The target is a DUF4440 domain-containing protein from Pseudomonadota.

Target sequence: MKKWSLSLLLCAVAGSVHATDDAALTATIAKLDTDMFNAFNQCDKPGQLDRYASYFDTNIEFYHDNGGVTWTRDAMIANTRNNVCGNYRRELVPGSLKVVPVKDFGAIATGSHIFCEFSNNKCEGIAEFTIIWRLRDGGWQITRALSYGHRANK

Starting binder sequence: DDPDIEEETQFLPFGDYGSARVRIRRNRRTGEVEVTIRIRASNEEDARRVLEGAERVVRRILAR

Co-folded model of the target and the binder:
Amino acid sequence: MKKWSLSLLLCAVAGSVHATDDAALTATIAKLDTDMFNAFNQCDKPGQLDRYASYFDTNIEFYHDNGGVTWTRDAMIANTRNNVCGNYRRELVPGSLKVVPVKDFGAIATGSHIFCEFSNNKCEGIAEFTIIWRLRDGGWQITRALSYGHRANK
Amino acid sequence: DDPDIEEETQFLPFGDYGSARVRIRRNRRTGEVEVTIRIRASNEEDARRVLEGAERVVRRILAR
């Protein structure tokens, strides 16, 4: 069979290589997400909001279904300072992160996250997110962030 | 622990300008409904914007 069966075997090998590369990329993005949101979750502490800000391109576009669009890093960070820091934190839903490469650019990260208020220690909100990570000169930065489908965390 | 009480609570970030916590409690025996909206924002204009959004959420839930 000079047929597609031999082609399928080659595709299976290629698939294995892709799975390994995807796993390494996913681990990289997962660590970035964790480190970034550790800063976000402590942004009422000295230096943490600046550390959070460092993950974003100056011209970040942040799309929020309830909040609308924020067009710059400076605006987004000012709003974070005023409305988030000391009030609530974000947790990634375990197992929800999915990461795909974007050829010659970076990665798309999607998943679910919950929001927990410091005042009552309850996590009563959940949403989906999409974050576009750009890899440039050995460093990762976010160019677009989306948080949507905000609803009760059942 | 009352089987006639149905309660739903949502915490809703409003991205750039605040957040709301919405609690809806229904007594299925009497038909009573209690709605609580707590808004947190850094200024009065943003609080109004959050309130408008929270009202839409409550109306959607009550229309079910």

All structures and outcomes here were computed, and none was measured in an experiment.

The first candidate was F11Q/D16P, and its predicted affinity stood far below that of the starting design, the initial baseline. No reliable pose emerged. F11, in the binder's first strand, had rested against the target's Y88, F115, E117 and E124, while D16, in the following loop, had hydrogen-bonded to the target's T70 and N83. Glutamine gives up an aromatic surface, and proline restricts the backbone and has no polar side chain, so either could have been responsible.

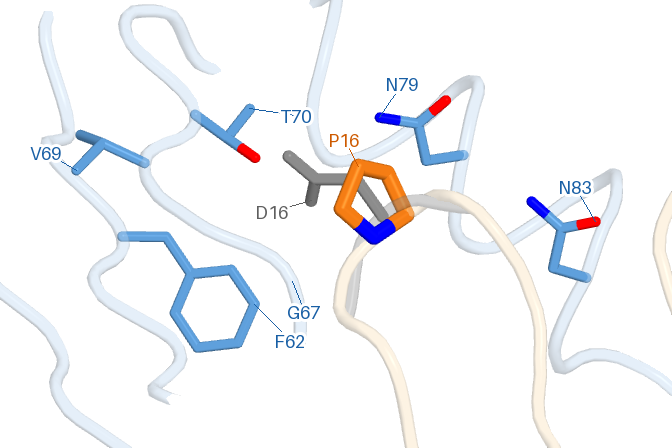
D16P laid onto the earlier pose, with the old side chain in gray, the new one in orange and target residues, including T70, N79 and N83, in blue. Only one of the repeated predictions is pictured each time, with dashes for its possible hydrogen bonds; a bond that most other predictions lack is treated as absent in the text.

Q10R/P13L came out as affinity-neutral in the prediction. In the first strand, R10 traded contact with the target's A152 for a salt bridge to E124. P13 had made backbone hydrogen bonds to the target's H64 and N66 and lain against Y88, F115 and H150, but leucine kept only H150. The pose shifted, moving the binder's F11 to the target's R151 and A152 and its L12 onto Y88. These contacts may have offset the losses. The baseline stayed.

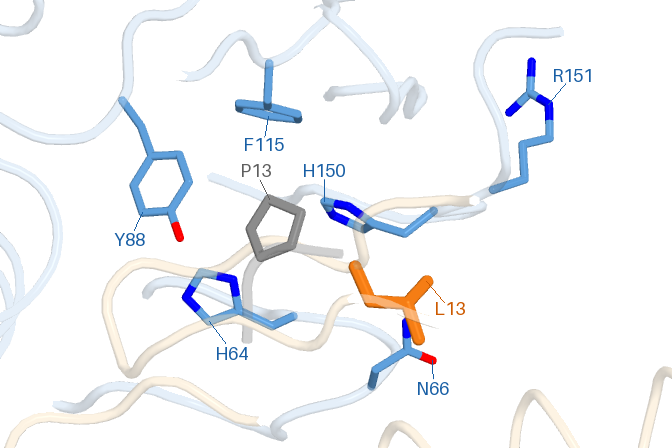
P13L with the target's H64, N66, Y88, F115 and H150.

With F11R, predicted engagement of the target waned sharply, and the binder found no convincing pose. Arginine might seem a good partner for the target's E117 and E124, but the phenylalanine had also covered the rings of Y88 and F115. Like glutamine earlier, a flexible polar side chain was apparently a poor substitute on that aromatic patch.

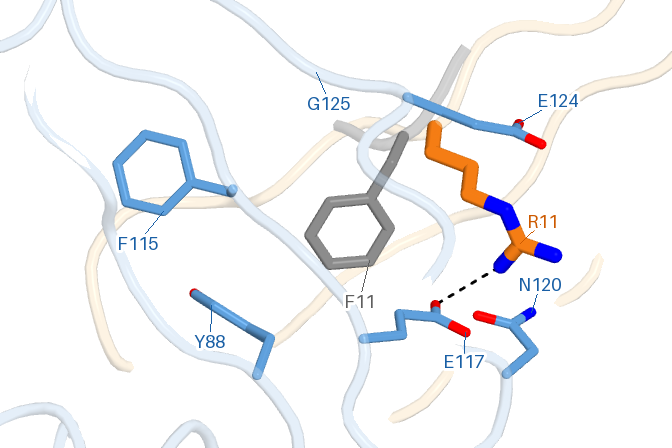
F11R with the target's Y88, F115, E117 and E124.

With T9V/D16N in place, the target was predicted to be engaged better than by the baseline. Valine, which suits a strand, lay against the target's E124 as threonine had. N16 kept the hydrogen bond to the target's T70 and added bonds to the backbone of G67 and, through its own backbone, to N79. The binder's S42 lost a backbone bond to the target's N83. An amide can donate hydrogen bonds where a carboxylate cannot, a plausible advantage, though this pair did not separate the mutations. Both entered the baseline.

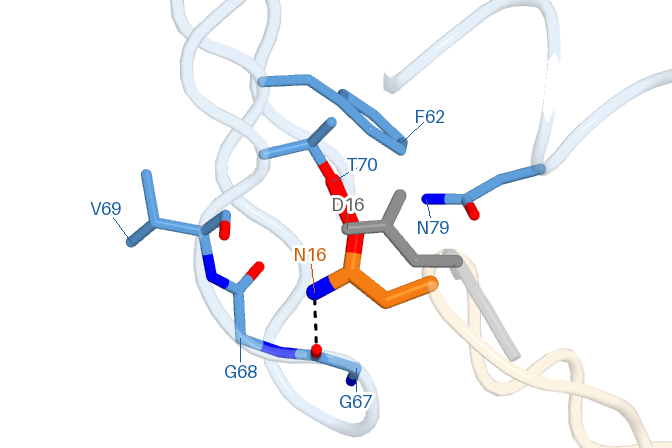
D16N with the target's G67, G68, T70 and N79.

Once E6D/R38E was introduced, the binder's predicted affinity fell steeply. Position 6 had no lasting target contact before or after. R38, in the third strand, had formed a salt bridge with the target's E117, and glutamate replaced that attraction with a like charge. The charge reversal was the likelier cause, even though the binder's R21 picked up a bridge to E117.

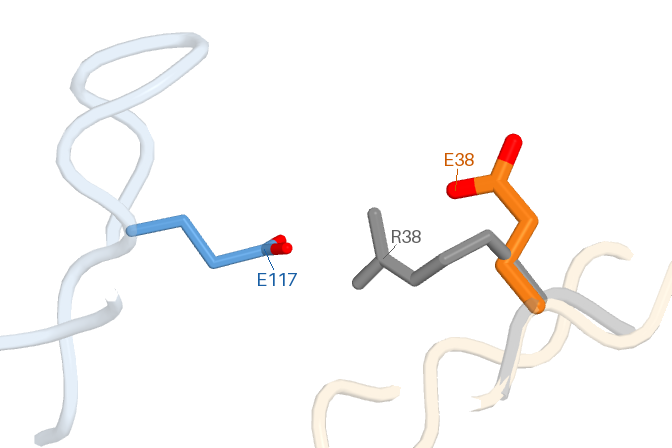
R38E with the target's E117.

The predicted affinity after Q10R/R38K stood below the baseline's. R10 stayed against the target's A152 but lost glutamine's contact with R151. K38 kept the positive charge, yet only grazed the target's S119, and the binder's R21 again bridged to E117 in its place. Arginine's longer reach and broad charged tip may matter at position 38, although the mutation at 10 could have contributed.

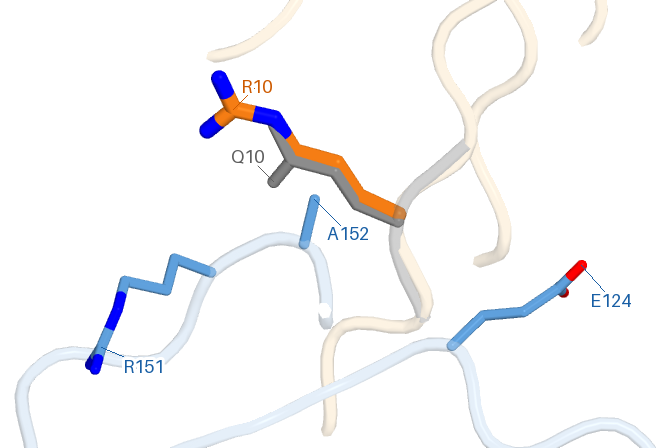
Q10R with the target's E124, R151 and A152.

The prediction for E8Y/G15Q was affinity-enhancing. In the first strand, E8 had made no regular contact, whereas tyrosine settled against the target's A152. In the loop, G15 had offered only a backbone hydrogen bond to the target's H64. Glutamine reached F62 and V84, hydrogen-bonded to T80 and made a backbone bond to N83, apparently filling space that glycine had left empty.

The binder's S19 also gained contacts with the target's N87 and Y88, while L12 lost H150, P13 lost its bond to N66, and R40 left N87. Either mutation could have driven the gain, and both were carried forward.

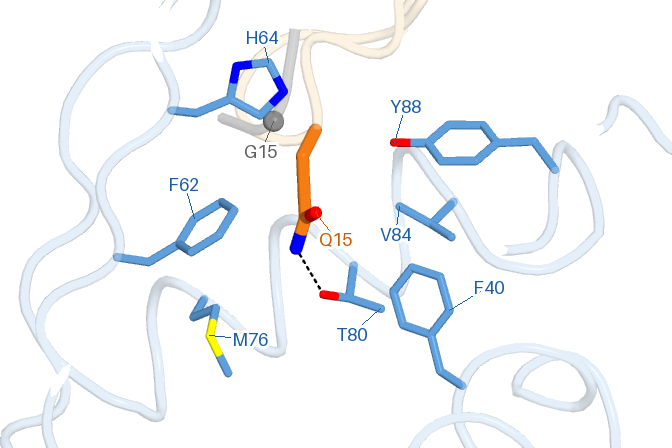
G15Q with the target's F62, H64, T80 and V84.

Modelled engagement by the Y8E/F14M variant dropped far below the baseline's. Restoring glutamate at position 8 removed the contact with the target's A152. F14, in the first strand, had leaned on the target's N66, but the binder now took a different pose, with M14 against Y88 and F115 and backbone-bonded to Y88. Methionine may have favored a poorer arrangement on that patch, but its effect could not be separated from losing the tyrosine.

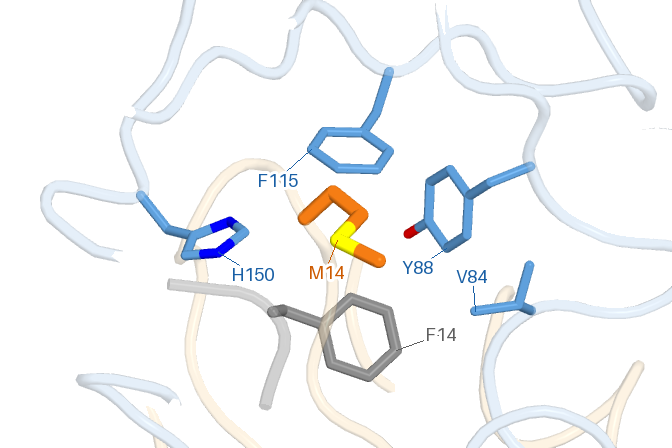
F14M, with the old binder laid onto the new pose, beside the target's V84, Y88, F115 and H150.

With P13K in place, the target was engaged far worse in the prediction, and no dependable pose was found. Proline had fitted against the target's Y88, F115 and H150, with its backbone bonded to H64. A long, charged lysine probably suited these rings poorly, whereas nonpolar leucine had been accommodated in a shifted pose.

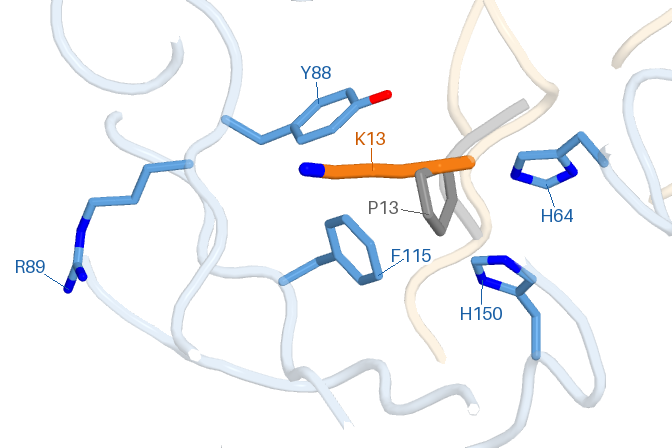
P13K laid onto the earlier pose, with the target's H64, Y88, F115 and H150.

Introducing Q10M/F11R sent the predicted affinity down sharply, again without a credible pose. Q10 had lain against the target's R151 and A152, and F11 against Y88, F115, E117 and E124. F11R alone had already been enough to unsettle an earlier baseline, so this candidate said little about methionine at position 10.

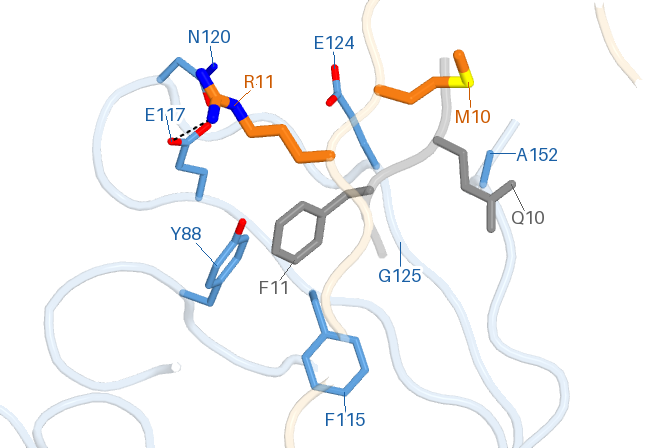
F11R and Q10M with the target's Y88, F115, E117, E124 and A152.

After Q15F/Y17K, the computed affinity stood about level with the baseline's. F15 gave up the hydrogen bond to the target's T80 but spread across F62, H64, M76, N79, T80 and V84, showing room for a ring in the model. In the second strand, Y17 had rested on the target's G67, while lysine only brushed G67 and N83. The binder's N16 also lost hydrogen bonds to the target's T70, N79 and N83. Extra packing may have balanced those losses, and neither mutation was kept.

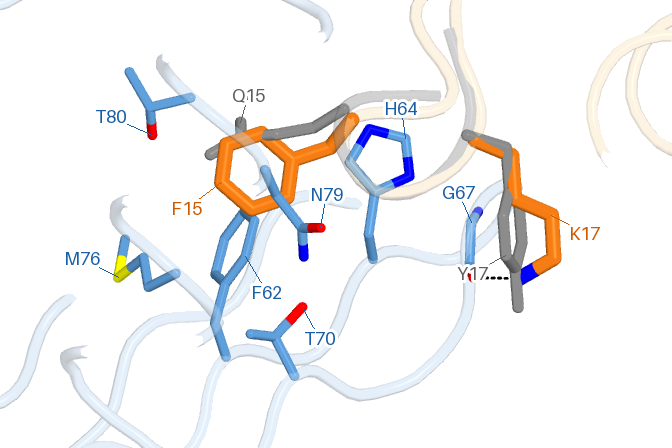
Q15F and Y17K with the target's F62, H64, G67, M76 and T80.

V9I/Q10E was predicted to be affinity-neutral. Isoleucine, another branched side chain, lay against the target's E124 as valine had, and E10 stayed against R151 and A152 without forming a salt bridge. Elsewhere, the binder's N16 gained packing on the target's N79 and S19 lost its bond to N87. Both mutations largely preserved shape and contacts, which probably explains the result. The baseline was unchanged.

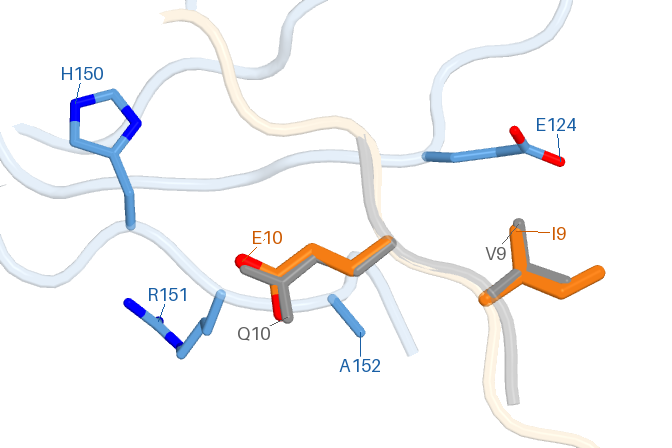
Q10E and V9I with the target's E124, R151 and A152.

Predicted engagement by the Q10Y/Q15G variant waned. Y10 kept the contacts with the target's R151 and A152, but glycine gave up F62, T80, N83 and V84 and returned to its backbone bond with H64. The binder's Y8 came away from the target's A152 and N16 from G67, despite some regained contacts at L12 and P13. This fitted a need for a side chain at position 15, without ruling out a cost from Y10.

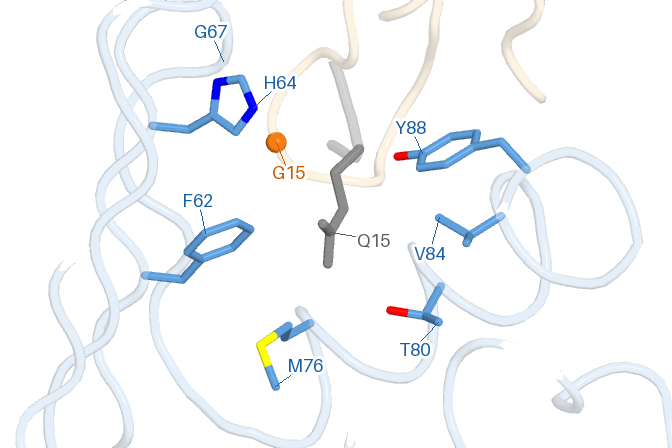
Q15G with the target's F62, H64, T80 and V84.

With L12Y/F14V in place, the target was expected to be engaged about as well as by the baseline. L12 had hardly reached the target's N66, while tyrosine rested against it, and V14 touched both H64 and N66. In exchange, the binder's P13 lost the target's H150, N16 its bond to N79, and S19 its packing on Y88. A ring at position 14 seemed dispensable in this pairing, but neither mutation was adopted.

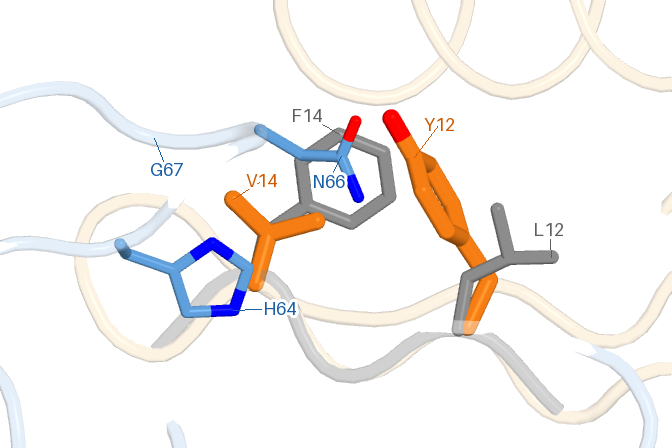
F14V and L12Y with the target's H64, N66 and G67.

When S19M was introduced, the predicted affinity held roughly steady. This second-strand serine had hydrogen-bonded to the target's N87 and touched Y88. Methionine lay against both without the bond, and the binder's Q15 gained a backbone bond to the target's Y88. The exchange appeared to be about even, and serine stayed.

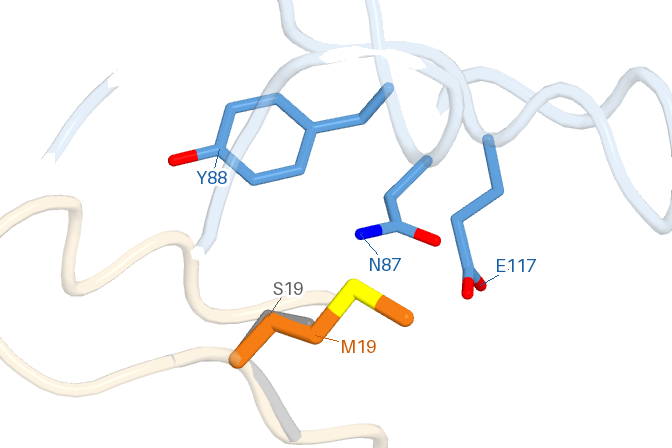
S19M with the target's N87, Y88 and E117.

The predicted affinity after V9P stood far below the baseline's, with no trustworthy pose. Valine had rested on the target's E124, a contact that threonine and isoleucine had also made. All three favor strands, while proline lacks a backbone NH and tends to disrupt them. It may have distorted the stretch where the binder's F11 paired with the backbone of the target's E124.

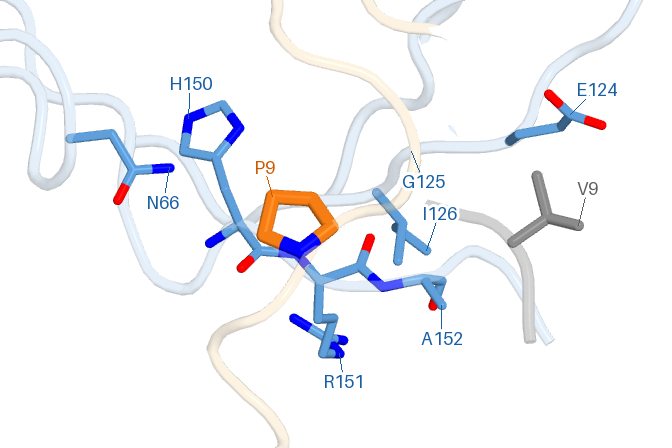
V9P laid onto the earlier pose, with the target's E124, G125 and A152.

Q10Y/P13F registered as strongly affinity-reducing in the prediction, and no pose could be assigned with confidence. Y10 had earlier managed to keep glutamine's contacts with the target's R151 and A152, which cast more suspicion on F13. Although nonpolar, phenylalanine may be too bulky for proline's place against the target's Y88, F115 and H150, where even leucine had come with a shift.

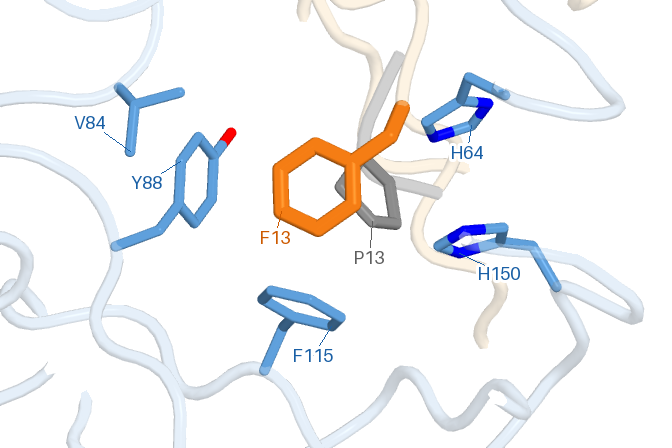
P13F with the target's H64, Y88, F115 and H150.

With F14N, predicted engagement of the target intensified. Phenylalanine had simply leaned on the target's N66, whereas asparagine hydrogen-bonded to that residue's backbone. The neighboring binder residue N16 gained a bond to the backbone of the target's G68, while S19 lost its packing on Y88. A small amide seemed to suit this polar stretch better than the greasy side chains tried there. F14N joined the baseline.

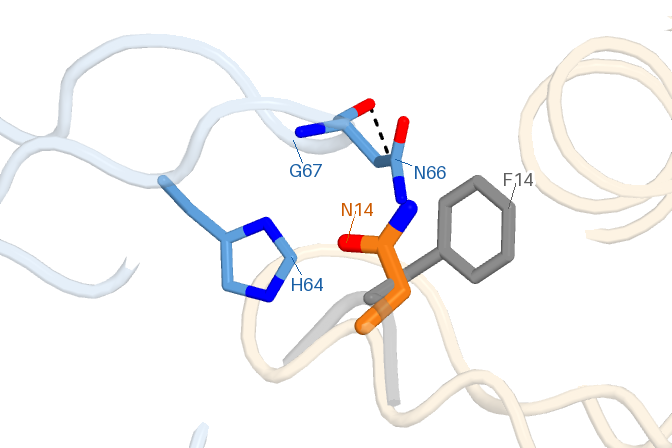
F14N with the target's H64, N66 and G67.

With N16D in place, the target was predicted to be engaged worse than by the baseline. Aspartate still touched the target's G67 and kept the bonds to T70 and N83, but lost those to the backbone of G67 and G68. The binder's N14 gained some packing on the target's N66. Because the two side chains are nearly the same shape, this single mutation pointed to the amide's ability to donate hydrogen bonds, and perhaps its lack of charge. Asparagine stayed.

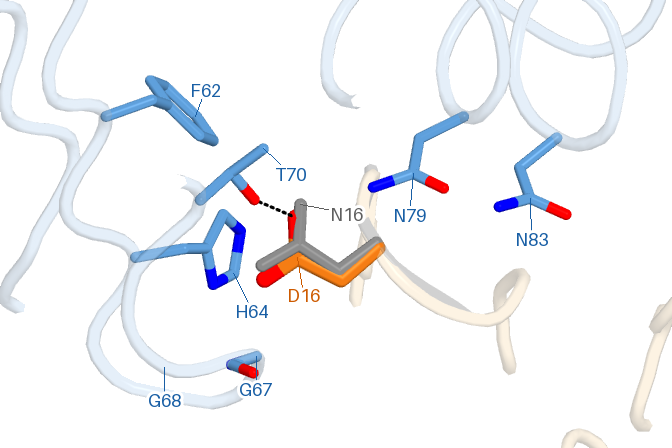
N16D with the target's G67, G68, T70 and N83.

The best design overall carried E8Y/T9V/F14N/G15Q/D16N. It was predicted to bind far better than the starting design, with a confidently modelled interface.

Final binder sequence: DDPDIEEYVQFLPNQNYGSARVRIRRNRRTGEVEVTIRIRASNEEDARRVLEGAERVVRRILAR

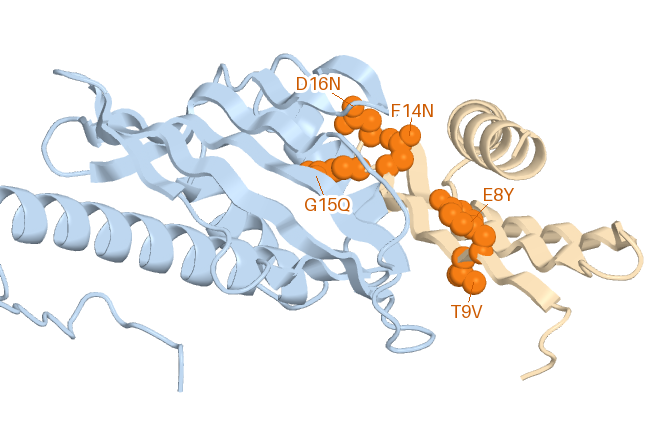
The final complex, with the target in pale blue, the binder in pale orange and the side chains that differ from the start as orange spheres.

Against this target, the predictions favor a binder whose first strand and following loop carry most of the interface. They favor phenylalanine at binder position 11 and compact proline at 13, both against the target's Y88 and F115, with a branched, strand-friendly residue at 9. Asparagines at 14 and 16 suit the target's backbone from N66 to G68. Position 15 appears to want a side chain that reaches the target's F62, T80 and V84, such as glutamine, and arginine at 38 supplies a salt bridge to E117. Tyrosine at 8 may help through the target's A152, though it was never tested alone. Positions 10, 12 and 19 look more permissive.

The predictions argue against proline at binder position 9, arginine at 11, lysine at 13 and aspartate at 16. Paired mutations also suggest, less firmly, avoiding glutamine at 11, a bulky ring at 13, methionine at 14, glycine at 15, proline at 16 and any replacement of the arginine at 38, especially an acidic one.